# Designing a minibinder for a bacterial plasmid recombination protein

Target, plasmid recombination protein: MKVNYKNTMSISFKKSTKNTSLKHNNRELSETEKENEWHNHIDFERTHLNKTLVRKDIKEMYEDVFGEAVEEYNAKQKRKDRVIKNYYSKVLKDKKLETQREFIIQVGDMKDFQGDDCEGKWNKANEILEKYVEHFEERNPNLKIYNAVIHNDESSPHLHVNVVPMASGYKRGLQ

Starting binder: MEEVRLDVNPSGVGTVRFYVDGDEEFSRETISFEELIEDLVKRGGDESRFEEVLYAFMLMIARMN

Here is the predicted structure of the unmutated complex.
């Protein structure tokens, strides 16, 4: 027997492997860029309410995650043309490999966060999103977060998490 | 782009939908929070394990209603 679905709320989890705009995600926009139609949904008077949970340069993350494996690989190469000089650049140019992935988590939608007395709902949603990030790498040991930001300057709260994927098994080291 | 959308009440009863590039690949009803978590973990592997997020989300919905 089906249950009547009353008092439901939505949550959305999106995963993308395409390159994203960290400038957009971190609101590092020029005045000219802020006037772009793409940003019409942003209330820039509220941007100070956004929360940066993690912010690390992807190239630094690549060095931290892959640097030792690259050195070990290069030490075994007898031919100079097989040495990896810049692994981030190598992955960026590869048609099959991902430099990074993005997850977007949205709690509810616009109607859930409008009107008077919504501060508690925004705060609770932020707690949920912060918890998601806090335990993310425990749940996903082959993913390392290099950028994570909660947007509170749009119609509903949502989180962008950007990660560097690693090869499973650790035995291969590189992607 | 892959997307999981949940439209559920505080007990986890409702609908789960899966999309690939905007196309719905699968949907089903769920009857409990536990069933929902088990199904999402099975389908998504490590990347879909978000039990704490779902639990906190369900508590938020319950407190708002």

All structures and effects here are computed, and none has been confirmed by experiment.

## Round 1

Binder Val4 pairs its backbone with target Phe13, while Asn65 has no steady contact. What does V4E/N65Q do?

Predicted affinity falls, and no reliable pose emerges. A charge beside the hydrophobic Phe13 may be unwelcome, though either mutation could be responsible. The starting design remains the current lead.

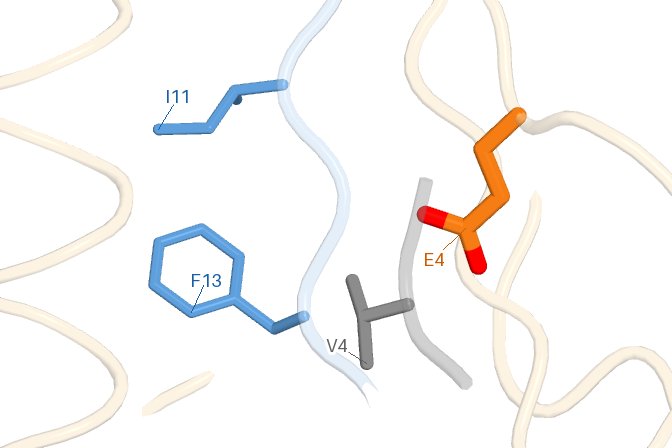
V4E near target Ile11 and Phe13, with the old side chain gray, the new one orange and target residues blue. Only one of the repeated predictions is pictured each time, with dashes for its possible hydrogen bonds; some don't hold up in repeat predictions, and the text doesn't count them.

## Round 2

Val53, in the binder's second helix, packs against target Phe13. How does V53A fare?

It is predicted to be advantageous and becomes the current lead. Alanine only grazes target Ile11 and Phe13. Binder Asp7 gains a hydrogen bond to target Ser10, while Leu6 loses its packing on Ile11. The smaller side chain may let the helix settle more comfortably.

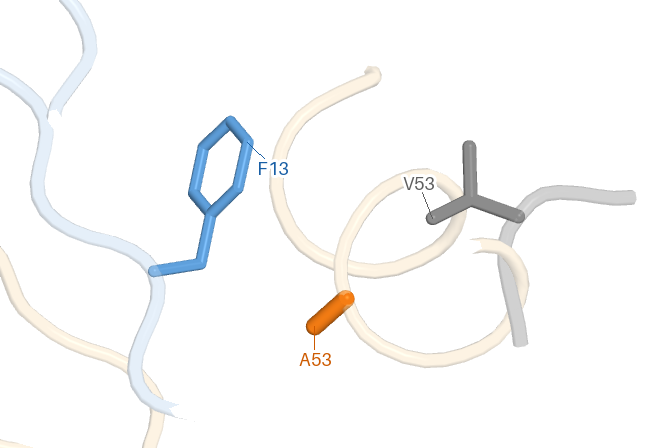
V53A beside target Phe13.

## Round 3

Binder Val13 rests on target Tyr5, and binder Tyr55 on target Tyr132 and Arg139. What follows from V13P/Y55K?

The pair is expected to hurt badly, and the binder's placement becomes uncertain. Proline could disrupt the second strand, while lysine would bring positive charge near Arg139.

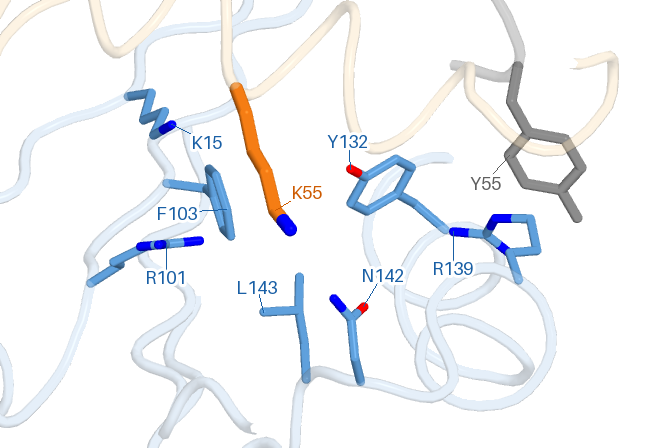
Y55K with target residues including Tyr132 and Arg139.

## Round 4

Binder Glu29 hydrogen-bonds to target Tyr5, and Ala56 nestles against target Ile11 and Tyr132. What is the effect of E29F/A56Y?

Predicted affinity falls sharply, with no dependable pose. Phenylalanine cannot keep the hydrogen bond and tyrosine may overfill alanine's space, but neither effect is isolated.

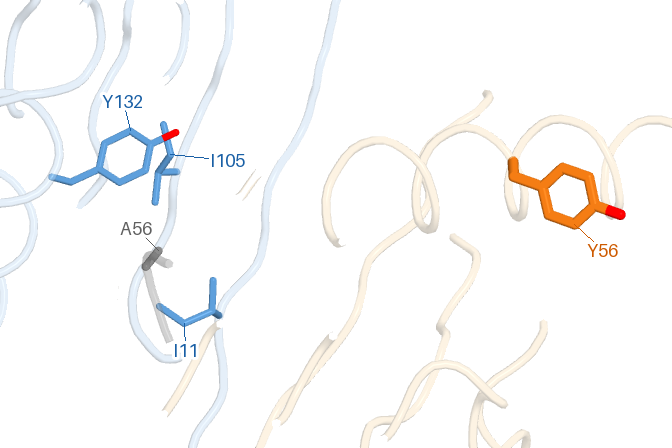
A56Y among target Ile11, Ile105 and Tyr132.

## Round 5

In the binder's second helix, Ala56 touches target Ile11 and Tyr132, Phe57 touches Met9 and Ile11, and Leu59 touches Lys131 and Tyr132. How does A56T/F57A/L59F compare?

It is predicted to be very damaging. Thr56 packs on target Phe13 and Tyr132 and hydrogen-bonds to the latter, and Phe59 keeps leucine's partners. However, Ala57 makes no steady contact, and binder Glu52 loses its hydrogen bond to Tyr132. Removing the Phe57 ring is one plausible cause.

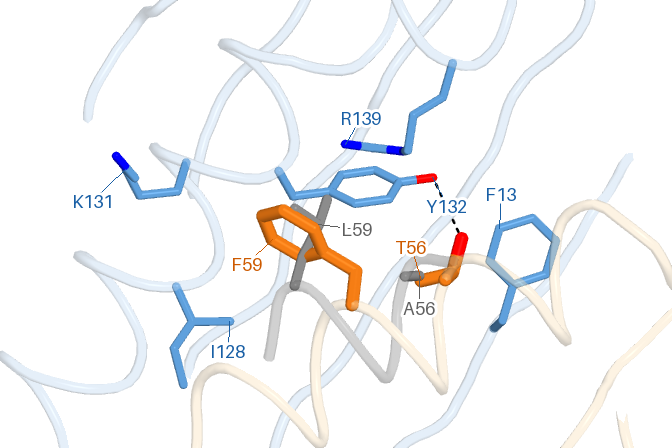
A56T and L59F with target Phe13, Lys131 and Tyr132.

## Round 6

Binder Glu2 pairs its backbone with target Lys15, Asp7 hydrogen-bonds to target Ser10, and Ala56 meets target Ile11 and Tyr132. What happens with E2Q/D7N/A56Q?

Predicted affinity falls steeply, and the complex cannot be modelled with confidence. Losing negative charge from the first strand might matter, as might crowding at position 56.

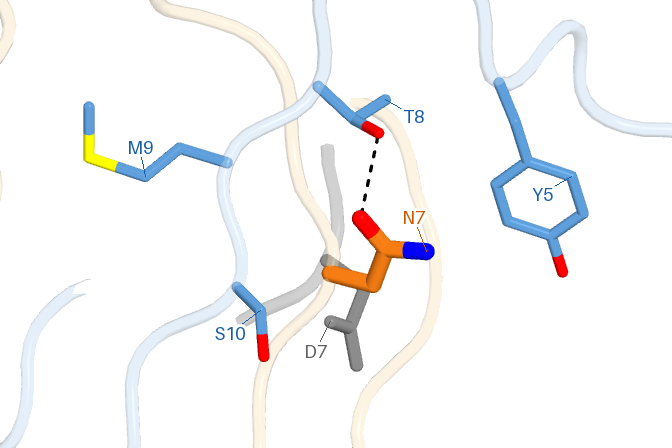
D7N near target Thr8, Met9 and Ser10.

## Round 7

Arg5, on the binder's first strand, forms a salt bridge with target Asp109. What does R5F bring?

This mutation is expected to hurt greatly and yields no trustworthy pose. Phenylalanine cannot pair with aspartate, so the lost salt bridge is a likely reason.

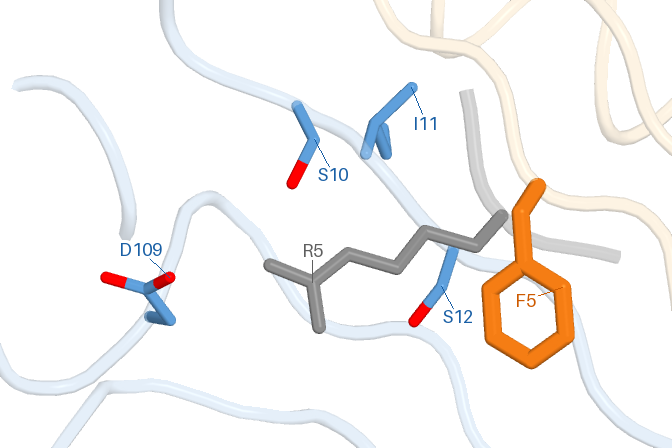
R5F near target Ser12 and Asp109.

## Round 8

On the same strand, binder Val4 pairs with the backbone of target Phe13, and Asp7 hydrogen-bonds to target Ser10. How does V4I/D7E do?

Predicted affinity rises substantially, making this the current lead. Ile4 keeps the backbone pairing, and Glu7 packs on target Thr8 and Ser10. Binder Met1 gains a backbone hydrogen bond to target Thr17 and Arg49 reaches target Phe103, although some packing on target Tyr5 and Met9 disappears. Slightly larger side chains of unchanged character may fit better, but neither earns the credit alone.

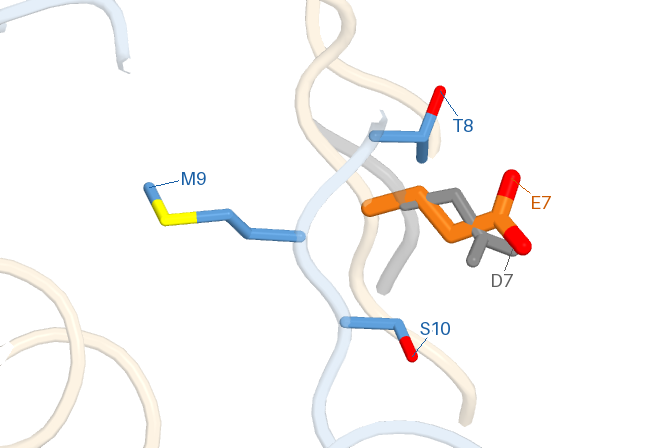
D7E alongside target Thr8, Met9 and Ser10.

## Round 9

Binder Leu59 lies against target Lys131 and Tyr132, and Ile61 against target Met9. What comes of L59M/I61Y?

The combination is predicted to be highly damaging, so the current lead stands. The binder shifts: Met59 now touches target Arg139, Tyr61 stays on Met9, and binder Arg49 leaves target Phe13 and Phe103. The new shapes may displace the helix.

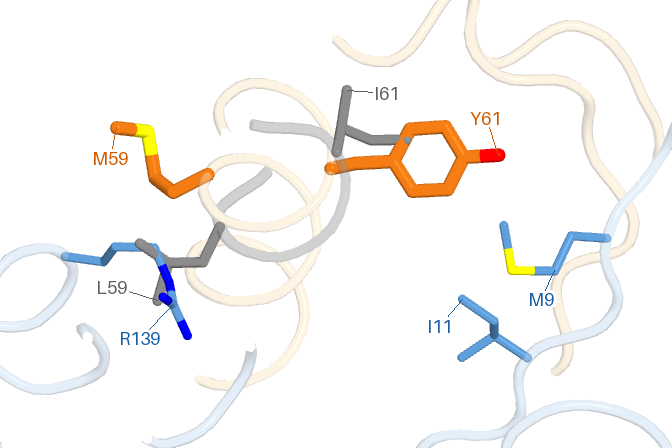
I61Y and L59M with target Met9, Ile11 and Arg139.

## Round 10

Binder Leu6 pairs its backbone with target Ile11, and Arg49 packs on target Phe13, Lys15 and Phe103. What about L6G/R49A?

Predicted affinity falls a long way. Gly6 retains the pairing, but Ala49 merely brushes Phe13, and binder Met1 loses its hold on target Lys14, Ser16 and Thr17. Glycine may loosen the strand, while alanine seems too short to replace arginine's packing.

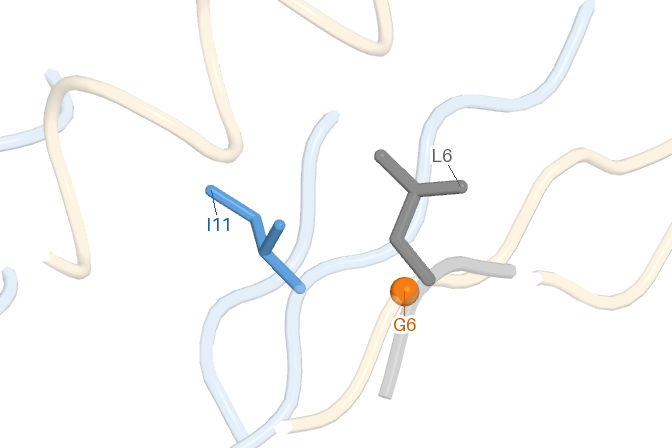
L6G opposite target Ile11.

## Round 11

Binder Glu3 hydrogen-bonds to target Ser12 and lies against Lys14. How does E3Q perform?

It is expected to hurt severely, and no convincing pose is found. Glutamine is similar in size and can still hydrogen-bond, which suggests that negative charge near Lys14 matters.

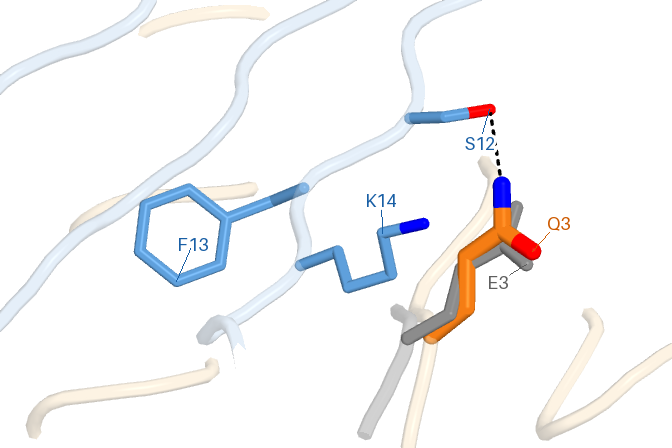
E3Q beside target Ser12, Phe13 and Lys14.

## Round 12

Binder Met1 packs on target Lys14 and Ser16 and makes a backbone hydrogen bond to Thr17. What does M1S change?

Predicted affinity falls markedly. Serine makes only glancing contact with target Lys15, and binder Arg49 leaves target Phe103 and sits near the like-charged Lys15. Methionine's long side chain probably helps anchor this end of the strand.

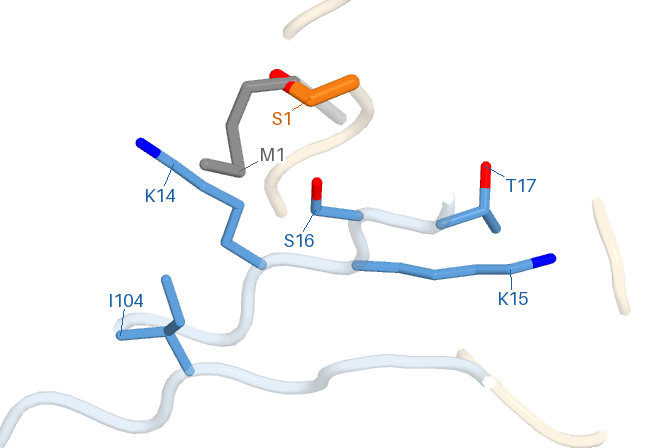
M1S near target Lys14, Lys15, Ser16 and Thr17.

## Round 13

Binder Glu2 hydrogen-bonds to target Lys15, backbone to backbone. What is the result of E2L?

It is predicted to be very damaging, leaving the pose in doubt. The backbone contact does not explain this, since leucine could make it too. Attraction between glutamate and the nearby target lysines may contribute.

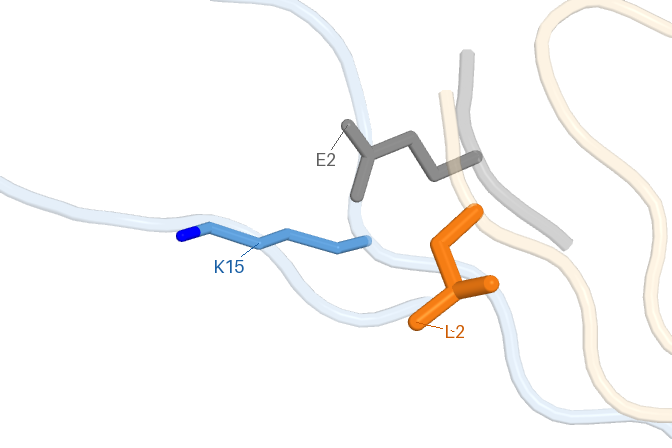
E2L opposite target Lys15.

## Round 14

Besides Glu2 at target Lys15, the binder has Arg63, which packs on target Glu127, Ile128 and Lys131 and forms a salt bridge with Glu127. How does E2L/R63K fare?

Again, predicted affinity falls sharply. Leu2 keeps the backbone pairing here, but Lys63 loses the salt bridge and lies against the like-charged target Lys124. That looks unfavorable, although E2L alone could account for the outcome.

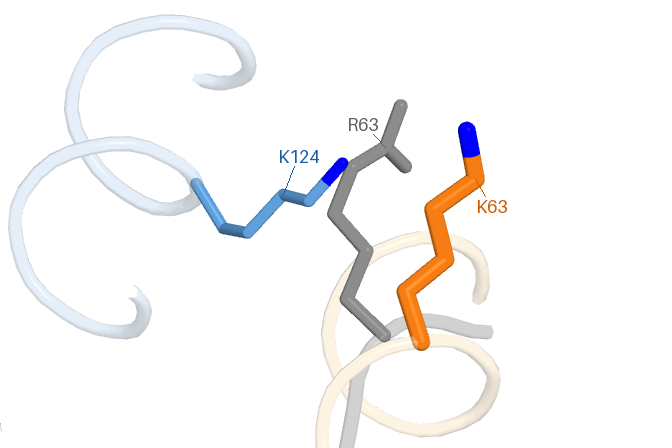
R63K next to target Lys124.

## Round 15

Binder Tyr55 packs on target Tyr132 and Arg139, Arg63 pairs with target Glu127, and Asn65 skims target Asn4 and Tyr5. What does Y55E/R63K/N65S do?

The set is expected to hurt considerably. None of the new residues holds a steady contact, and binder Arg49 and Glu52 both leave target Phe13. Losing the tyrosine ring and the salt bridge may together loosen the helix.

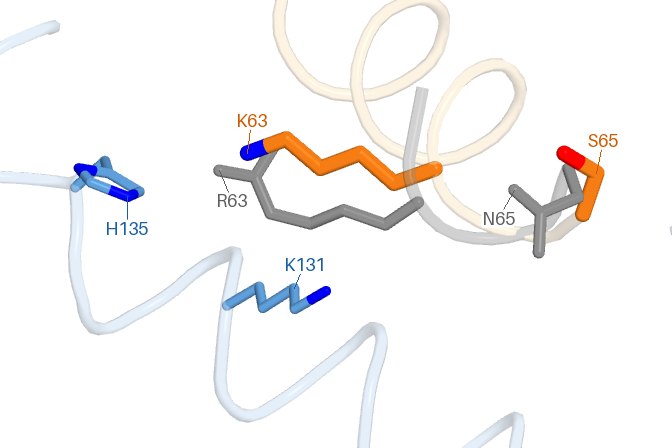
R63K and N65S with target Lys131 and His135.

## Round 16

Binder Asn9 grazes target Thr8, Ser48 has no steady partner, and Arg49 packs on target Phe13, Lys15 and Phe103. What follows from N9D/S48Q/R49M?

The set is predicted to be advantageous and becomes the current lead. Asp9 still only grazes Thr8, Gln48 takes over Phe103, and Met49 packs on Phe13 and Lys15. Binder Asp46 gains a salt bridge with Lys15, while Met1 loses its bond to target Thr17. Methionine may preserve packing without repelling Lys15, though its contribution is not isolated.

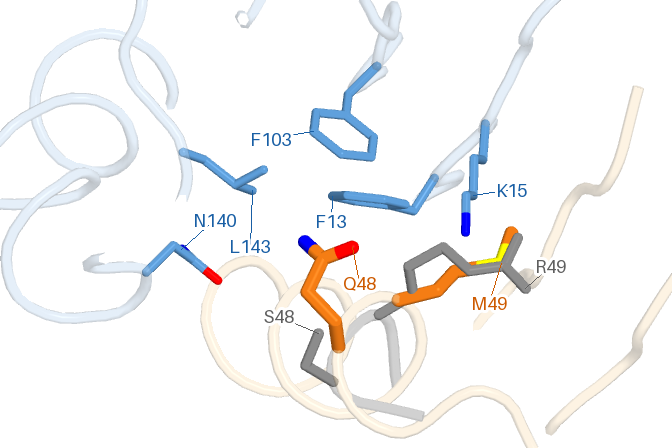
R49M and S48Q with target Phe13, Lys15 and Phe103.

## What the target favors

The best design carries V4I/D7E/N9D/S48Q/R49M/V53A. Its interface is modelled with confidence, and its predicted affinity is far above that of the start.

Final binder: MEEIRLEVDPSGVGTVRFYVDGDEEFSRETISFEELIEDLVKRGGDEQMFEEALYAFMLMIARMN

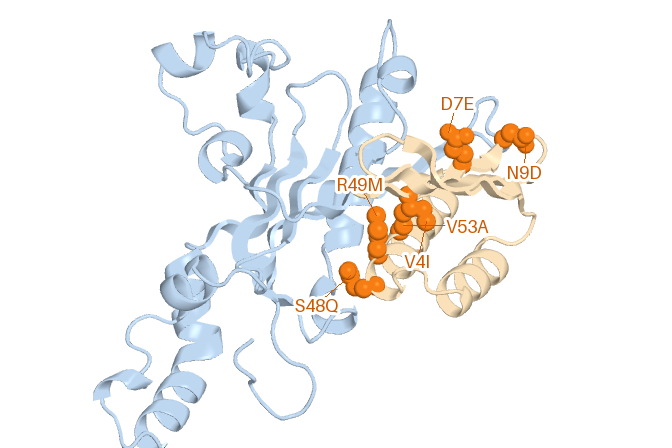
The final complex, with the target pale blue, the binder pale orange and the changed side chains as orange spheres.

The predictions favor a binder strand whose positions 2, 4, 6 and 8 pair with the backbone of target Lys15, Phe13, Ile11 and Met9. Single mutations support keeping long Met1, acidic Glu2 and Glu3, and positive Arg5. Hydrophobic Ile4 and acidic Glu7 are favored together.

On the binder's second helix, small Ala53 suits target Phe13. Evidence from combined mutations suggests keeping Ala56 small, Phe57 against target Ile11, and Tyr55 and Leu59 against target Tyr132. It also favors Arg63 opposite target Glu127 and long, neutral side chains at 48 and 49. Binder Glu52 adds polar bonds to target Tyr132, Arg139 and Asn140, while binder Met60 and Met64 cover target Met9 and Ile128, though these three go unmutated.

The predictions argue against stripping charge from the start of the first strand and, less certainly, against putting glycine or proline in strands, enlarging position 56 or removing the helix's aromatic rings.